User: How can an antibody grip a surface where acidic, basic and oily side chains sit side by side? That is the problem at this largely helical site on a MerR family transcriptional regulator from Betaproteobacteria.

Target: MNLQSTTAVWLNGDGVCQIEYLAEISGLSLDEIEDLIDNEVINPVDPAQSPRMFALEGVATAQMARRLRDDFLLDRHGLALALTLMRRVTQLESELQALRARAGRV

Starting antibody Fv: VH: EVQLVQSGAEVKKPGESLKISCKGSGYTFTNYNIGWVRQMPGKGLEWMGIIAPFSSQIRYSPSFQGQVTISADKSITTAYLQWSSLKASDTAMYYCARLKALFGPDYDILWGQGTLVTVSS VL: DIVMTQTPLSSPVTLGQPASISCRSSQSLVFAEDINELSWLQQRPGQPPRLLIYEASNRASGVPDRFSGSGAGTDFTLKISRVEAEDVGVYYCMQYRQVNRTFGGGTKVEIK

Predicted structure:
């Protein structure tokens, strides 16, 4: 079965997809994706909605996670930790950039 | 110079142990993974498994799980393939391959020269 | 595991004529919707394998332009536009969609 063509229809139609699509196109297990959701690395568009739906940035994150897992042969916990730390680094870099821009105005 | 240099050819008897090596040089060893490939006489290539020296994690092909041991020693930039008890069917050429850099191009691959292992009575 | 099926097993070719090698995978090799994680390798007699083509269609550094790769999803082709004597050897497709790679059975190219 070609799950990619089915999943492409979901994404193309609404700009969102279900967790099964994330697993299909990323190569992550559902357990791995749930770990990323639990650690807020990937967030559903609306946490209260059932079924949960995910936007394009969640797709990109899941694809990067597969690459990272395979590059380092990480287990579930290592993958979740690595992506949480990478997200925190990105956040801190953005805050630093914002502080520098405000300092430059004065 | 970037290269993988494998240990020399081996002639062994069934039941003997063997450990062959693949030494990487000219690059940062822990930035790349090392795979092992078997080629039986007159046959095609078979994937055996991979080690990530950075994380010390190993992933075996199902056909080779429990049949061989893959390891690495980062301090001397060397990967190993090891048998506890050789069989005549282990007679083959064995290649190591350096696989893509972390966060680098997926296709990057560098082959060792091969180690011929002959197991016969 | 992803099974790779390669045809033909042998391709005897007159010098200067084209050769074509087919590879089919049991699963799609697409990553990120547009990257086909398929390589073609060349093994000359007595030598280790050598990367020819990556991502189904991109030539590796130093590979002559008479080698070309095409295809997507599960069906891939390697073509040699004009076979030269140095092209004798065995050609393998290899998937890297999964951590454990798998290879096609090989196609022997030889001059008849």
């Amino acid at each position: 079965m070609n799950l990619q063509s089915t999943t492409a229809v979901w994404l193309n139609g609404d700009g969102v997809c279900q967790i099964e699509y994330l697993a299909e196109i990323s190569g992550l297990s559902l357990d791995e994706i749930e770990d990323l959701i639990d650690n807020e690395v990937i967030n559903p568009v609306d946490p209260a909605q059932s079924p949960r739906m995910f936007a394009l940035e969640g797709v990109a994150t899941a694809q990067m996670a597969r690459r990272l897992r395979d590059d380092f042969l990480l287990d579930r916990h290592g993958l979740a930790l690595a992506l949480t730390l990478m997200r925190r680094v990105t956040q801190l870099e953005s805050e630093l950039q914002a502080l520098r821009a405000r300092a430059g105005r004065v | 110079e970037v290269q993988l240099v494998q240990s020399g050819a081996e002639v062994k008897k069934p039941g003997e142990s063997l450990k062959i090596s693949c030494k990487g040089s000219g690059y940062t060893f822990t930035n790349y993974n090392i795979g092992w490939v078997r080629q039986m006489p007159g046959k095609g290539l078979e994937w055996m498994g991979i080690i990530a020296p950075f994380s010390s994690q190993i992933r075996y092909s199902p056909s080779f799980q429990g049949q061989v041991t893959i390891s690495a020693d980062k301090s001397i930039t060397t990967a190993y393939l090891q048998w506890s008890s050789l069989k005549a069917s282990d007679t083959a050429m064995y290649y190591c391959a350096r696989l893509k850099a972390l966060f680098g191009p997926d296709y990057d691959i560098l082959w060792g020269q091969g180690t011929l292992v002959t197991v016969s009575s | 595991d992803i099974v790779m099926t390669q045809t033909p097993l042998s391709s005897p070719v007159t010098l200067g004529q084209p050769a074509s090698i087919s590879c089919r995978s049991s699963q799609s090799l697409v990553f990120a919707e547009d990257i086909n994680e398929l390589s073609w390798l060349q093994q000359r007699p007595g030598q280790p394998p050598r990367l020819l083509i990556y991502e189904a269609s991109n030539r590796a550094s130093g590979v002559p332009d008479r080698f070309s790769g095409s295809g997507a999803g599960t069906d891939f082709t390697l073509k040699i536009s004009r076979v030269e004597a140095e092209d004798v050897g065995v050609y393998y497709c290899m998937q890297y969609r999964q951590v454990n790679r798998t290879f096609g059975g090989g196609t022997k190219v030889e001059i008849k």

Reply: It has to suit both charge and shape. The structures and outcomes here are computed predictions, and real binding may differ. Each replacement is compared with the reference, the best design so far. Antibody residues are marked heavy or light and numbered sequentially along each chain; unmarked residues are the target's.

User: Light V99 in CDR-L3 rests against D70 and L73. Would ordering light V99R give me a better binder?

Reply: No, a worse one is predicted. The complex has no reliable arrangement, but arginine may be too long for a spot that accommodates compact valine.

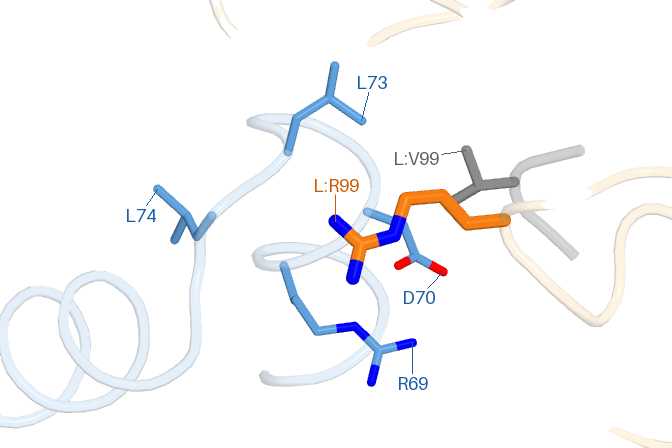
Light V99R near D70 and L73, with the old side chain gray, the new one orange and target residues blue. In every panel, a dashed line is a polar contact in that particular model; the discussion ignores those that don't recur across predictions.

User: Should I expect light V99K, at that same contact, to boost binding?

Reply: No, expect a decline. Its placement is also uncertain. Nearby acidic D70 apparently cannot make a long, positive side chain worthwhile.

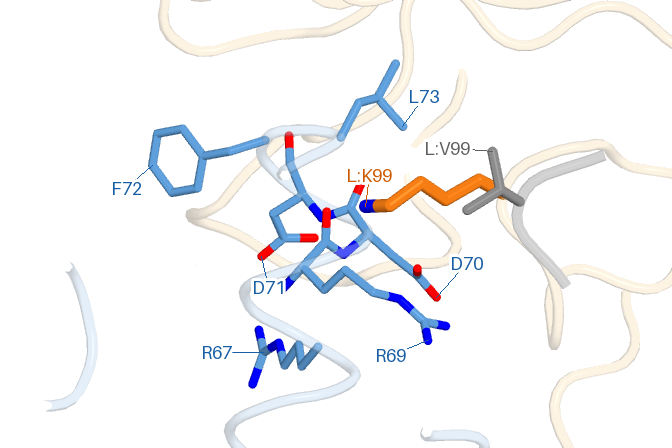
Light V99K overlaid on the reference pose, near D70 and L73.

User: Heavy K100 in CDR-H3 forms a salt bridge with D71. What happens to binding with heavy K100S?

Reply: It is predicted to stay roughly unchanged. Serine makes no lasting target contact, suggesting that the bridge contributes little overall. The reference keeps lysine.

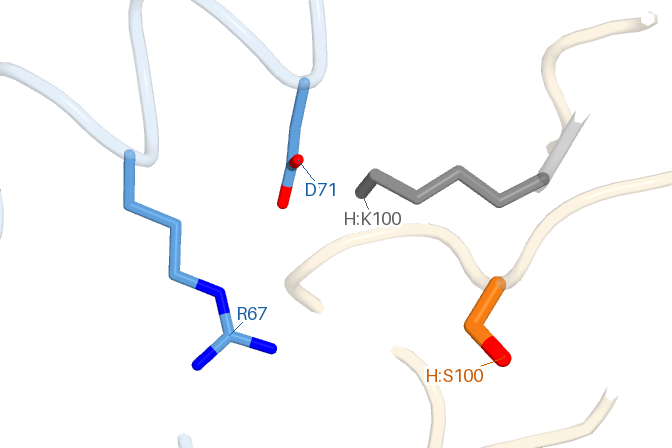
Heavy K100S near R67 and D71.

User: Light R97 in CDR-L3 hydrogen-bonds through its backbone to R66, with their positive charges close together. Would light R97K give me a better binder?

Reply: No, an equivalent one is predicted, so arginine stays. Lysine keeps the backbone bond and avoids the close approach of charges, which suggests that any repulsion costs little.

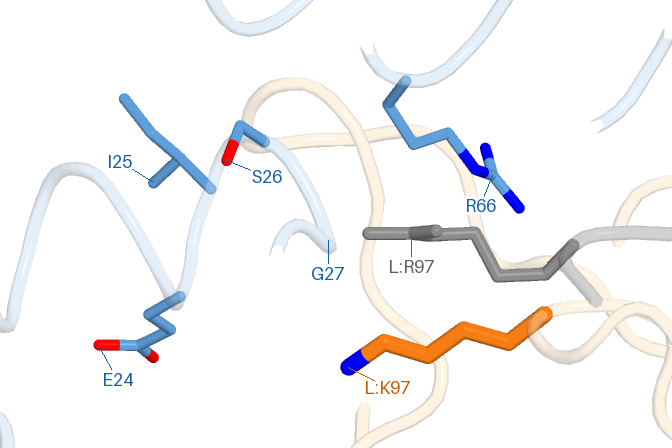
Light R97K near I25 and R66.

User: Heavy N33 in CDR-H1 hydrogen-bonds to the backbone of D71. Should I expect a boost from heavy N33Y?

Reply: No, expect weaker binding. No dependable pose emerges, but a bulky ring probably cannot reproduce the short amide's bond.

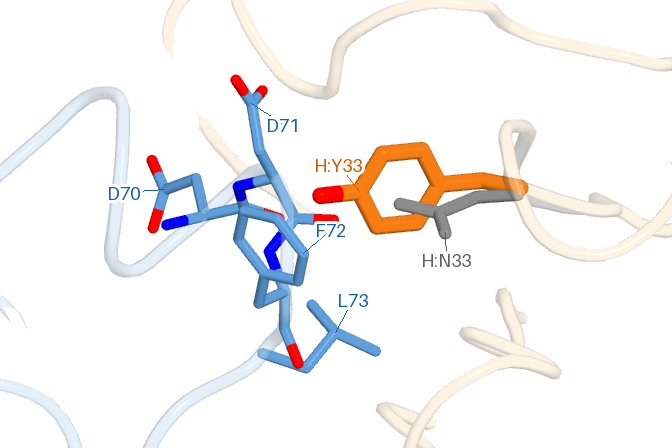
Heavy N33Y overlaid on the reference pose, near D71 and F72.

User: Back at the valine touching D70 and L73, what happens with light V99W?

Reply: Predicted binding gets weaker, and the new contacts are uncertain. Since aromatic and charged replacements all lose here, size is a plausible common cause.

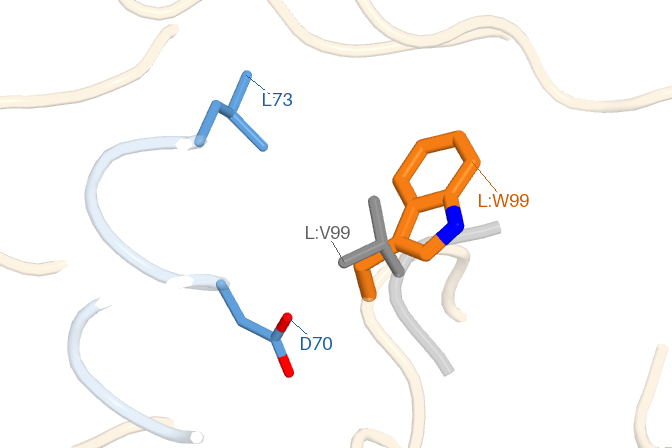
Light V99W beside D70 and L73.

User: Heavy D106 in CDR-H3 makes a salt bridge with R67. Would ordering heavy D106I get me a better binder?

Reply: No, the prediction is a worse binder, with no settled geometry. Isoleucine cannot pair with arginine's charge, which may explain the loss.

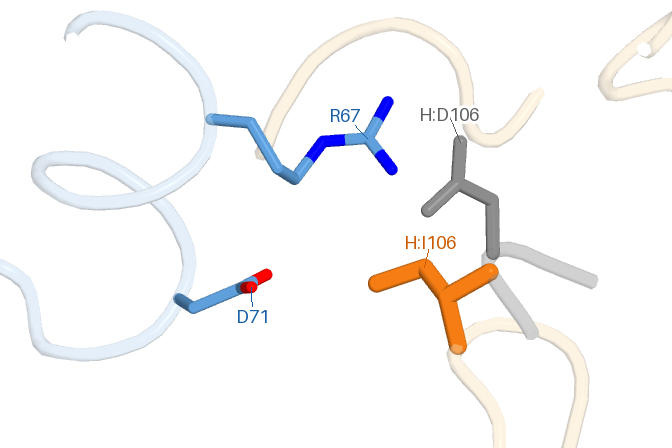
Heavy D106I near R67 and D71.

User: Heavy F103 in CDR-H3 lies against F72. Should I expect heavy F103L to boost binding?

Reply: Yes, a large boost is predicted, and this becomes the reference. Leucine nestles against R67, L68 and F72, while its backbone hydrogen-bonds to R67 and D71. Elsewhere, light F31 meets S26, and light A32 gains a backbone bond with I25. The smaller, still oily side chain seems to let the loop seat more closely.

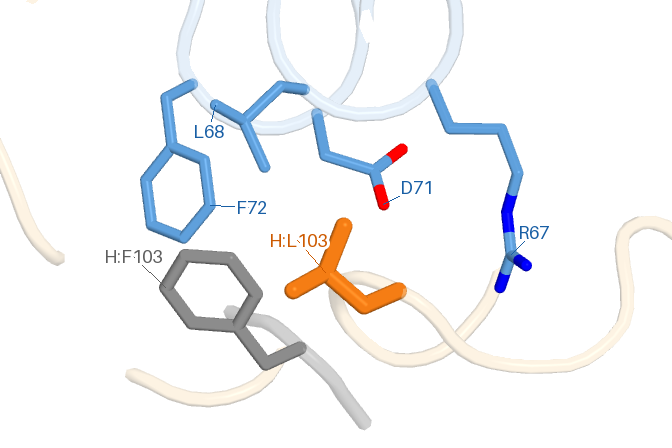
Heavy F103L among R67, L68, D71 and F72.

User: Light E37 in CDR-L1 forms a salt bridge with R66. What happens if we go with light E37M?

Reply: Modelled binding gets much weaker. The variant cannot be placed reliably, but methionine offers similar length without charge, so the charge probably matters.

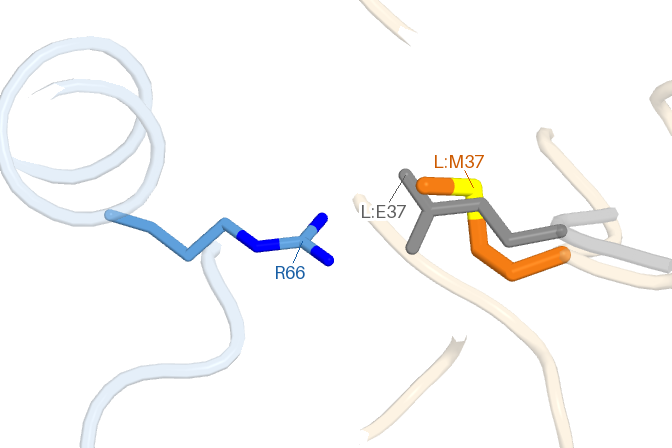
Light E37M overlaid on the reference pose, beside R66.

User: In the reference, heavy R59 in CDR-H2 touches L73 and hydrogen-bonds to its backbone. Would heavy R59Y give me a better binder?

Reply: No, a far worse one is predicted. Its contacts are unresolved, though a rigid ring may fit poorly where flexible arginine can bend.

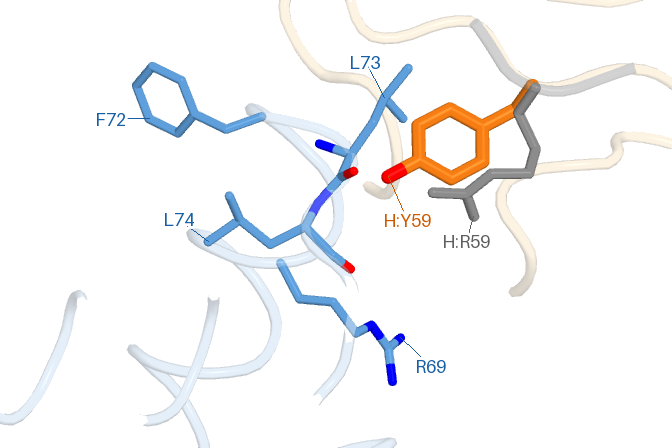
Heavy R59Y overlaid on the reference pose, near L73.

User: Heavy A101 in CDR-H3 only grazes D71. Should I expect a boost from heavy A101L?

Reply: Yes, a boost is predicted, and the replacement joins the reference. Leucine presses against D71. Heavy L102 gains contact with R67 and a backbone bond to D71, and heavy A52 reaches F72. The fuller packing apparently outweighs losing the heavy K100 salt bridge and heavy R59's hold on L73.

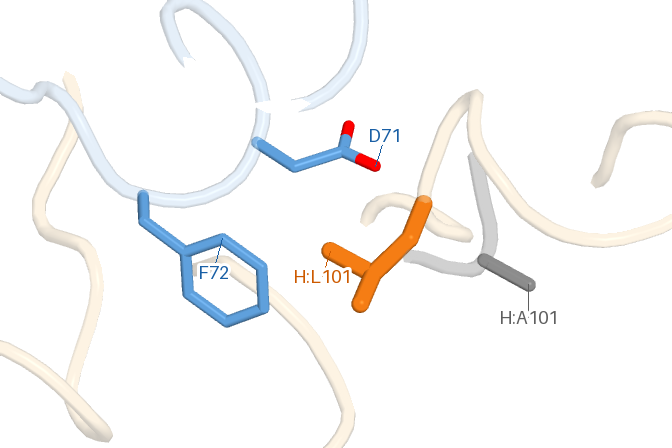
Heavy A101L beside D71 and F72.

User: Light A32 in CDR-L1 brushes I25 and Q63. What happens to binding with light A32S?

Reply: It improves in the prediction, so serine is carried forward too. It only skims Q63, which does not explain the gain. Elsewhere, heavy R59 regains contact with L73, heavy L101 reaches F72, and heavy L102 adds a backbone bond to R67, while CDR-H3 gives up some packing against M64 and D71. The benefit may be indirect.

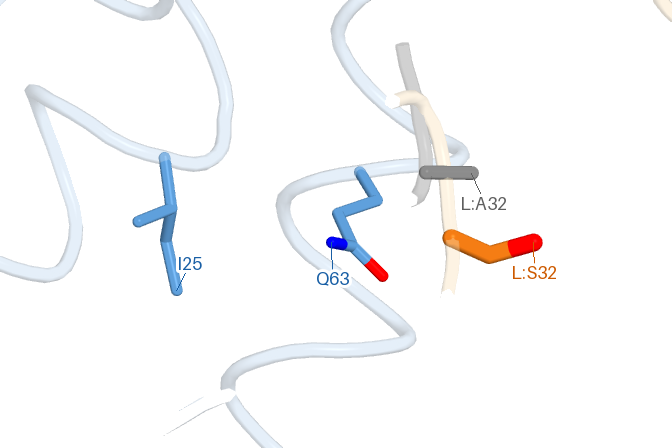
Light A32S near I25 and Q63.

User: Heavy L102 in CDR-H3 leans on R67 and bonds through its backbone to R67 and D71. Would ordering heavy L102G give me a better binder?

Reply: No, a much worse one is expected. Glycine keeps only the D71 bond. Heavy L103 gains contact with M64 and heavy G104 bonds to R67, but heavy A52, F54 and S55 all let go of F72. Losing bulk and adding flexibility probably shifts the wider interface.

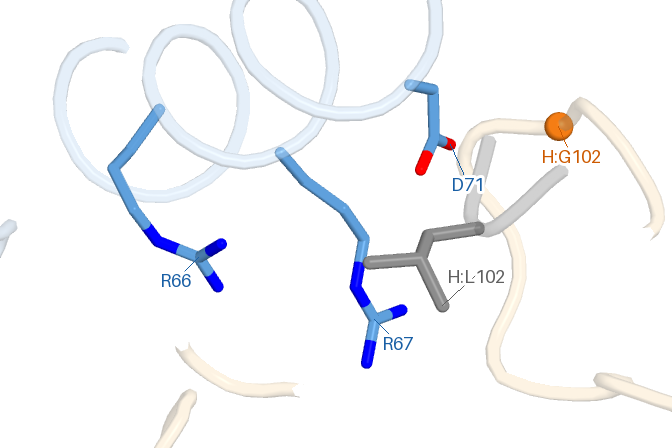
Heavy L102G near R67 and D71.

User: Light F31 in CDR-L1 covers Q63, M64 and R67, with a backbone bond to Q63. Should I expect light F31L to boost binding?

Reply: No, expect a steep decline. Leucine retains only R67. Heavy L102 picks up F72 and light E33 meets T7, but the same CDR-H2 contacts with F72 disappear. The broad ring may help hold the whole antibody in position.

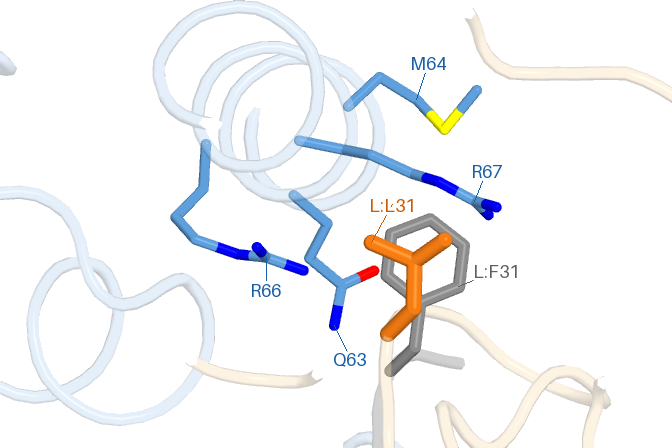
Light F31L near Q63, M64 and R67.

User: Heavy S55 in CDR-H2 hydrogen-bonds to the backbone of F72. What happens with heavy S55T?

Reply: Predicted binding is about the same, so serine stays. Threonine preserves the bond and adds contact with F72, apparently to little effect.

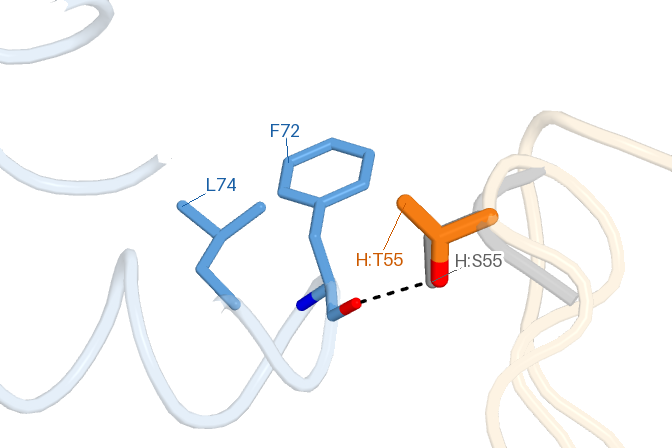
Heavy S55T near F72 and L74.

User: Would heavy S55I, replacing that same partner of F72, give me a better binder?

Reply: No, an equivalent one is expected, and the reference stands. Isoleucine loses the bond and makes only glancing contact with F72 and L74, so the hydroxyl seems dispensable.

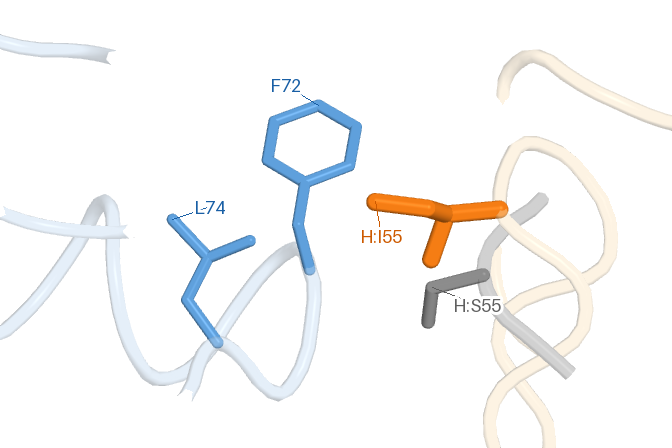
Heavy S55I near F72 and L74.

User: Which design ranks highest, and what does this target want from a binder?

Reply: The best combines heavy A101L/F103L with light A32S. It is predicted to bind far better than the start, with moderate confidence in its interface.

Its sequence: VH: EVQLVQSGAEVKKPGESLKISCKGSGYTFTNYNIGWVRQMPGKGLEWMGIIAPFSSQIRYSPSFQGQVTISADKSITTAYLQWSSLKASDTAMYYCARLKLLLGPDYDILWGQGTLVTVSS VL: DIVMTQTPLSSPVTLGQPASISCRSSQSLVFSEDINELSWLQQRPGQPPRLLIYEASNRASGVPDRFSGSGAGTDFTLKISRVEAEDVGVYYCMQYRQVNRTFGGGTKVEIK

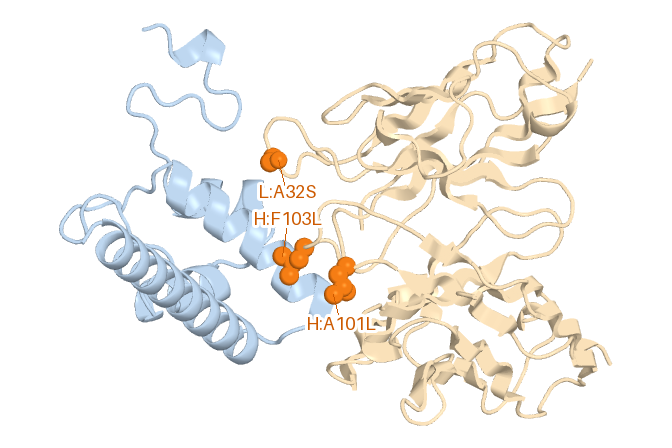
The whole complex, with the target pale blue, the antibody pale orange and the side chains of heavy A101L/F103L and light A32S as orange spheres.

The predictions favor leucines at heavy 101 to 103, which together cover R67, L68, D71 and F72 and supply backbone hydrogen bonds. Around them, they favor an aromatic ring at light 31, serine over alanine at light 32, and an acid at light 37 facing R66 and R67. Compact valine suits light 99, and a short polar side chain suits heavy 33. Heavy R59 and heavy D106 are also worth keeping, although the latter's salt bridge is not evident in the final interface.

They disfavor large side chains at light 99, tyrosine at heavy 33 or 59, oily replacements for either acid, and glycine at heavy 102. Heavy 55, heavy 100 and light 97 tolerate the replacements tried. Hydrophobic shape has to be chosen position by position: exchanging phenylalanine for leucine is strongly favored at heavy 103 and strongly disfavored at light 31.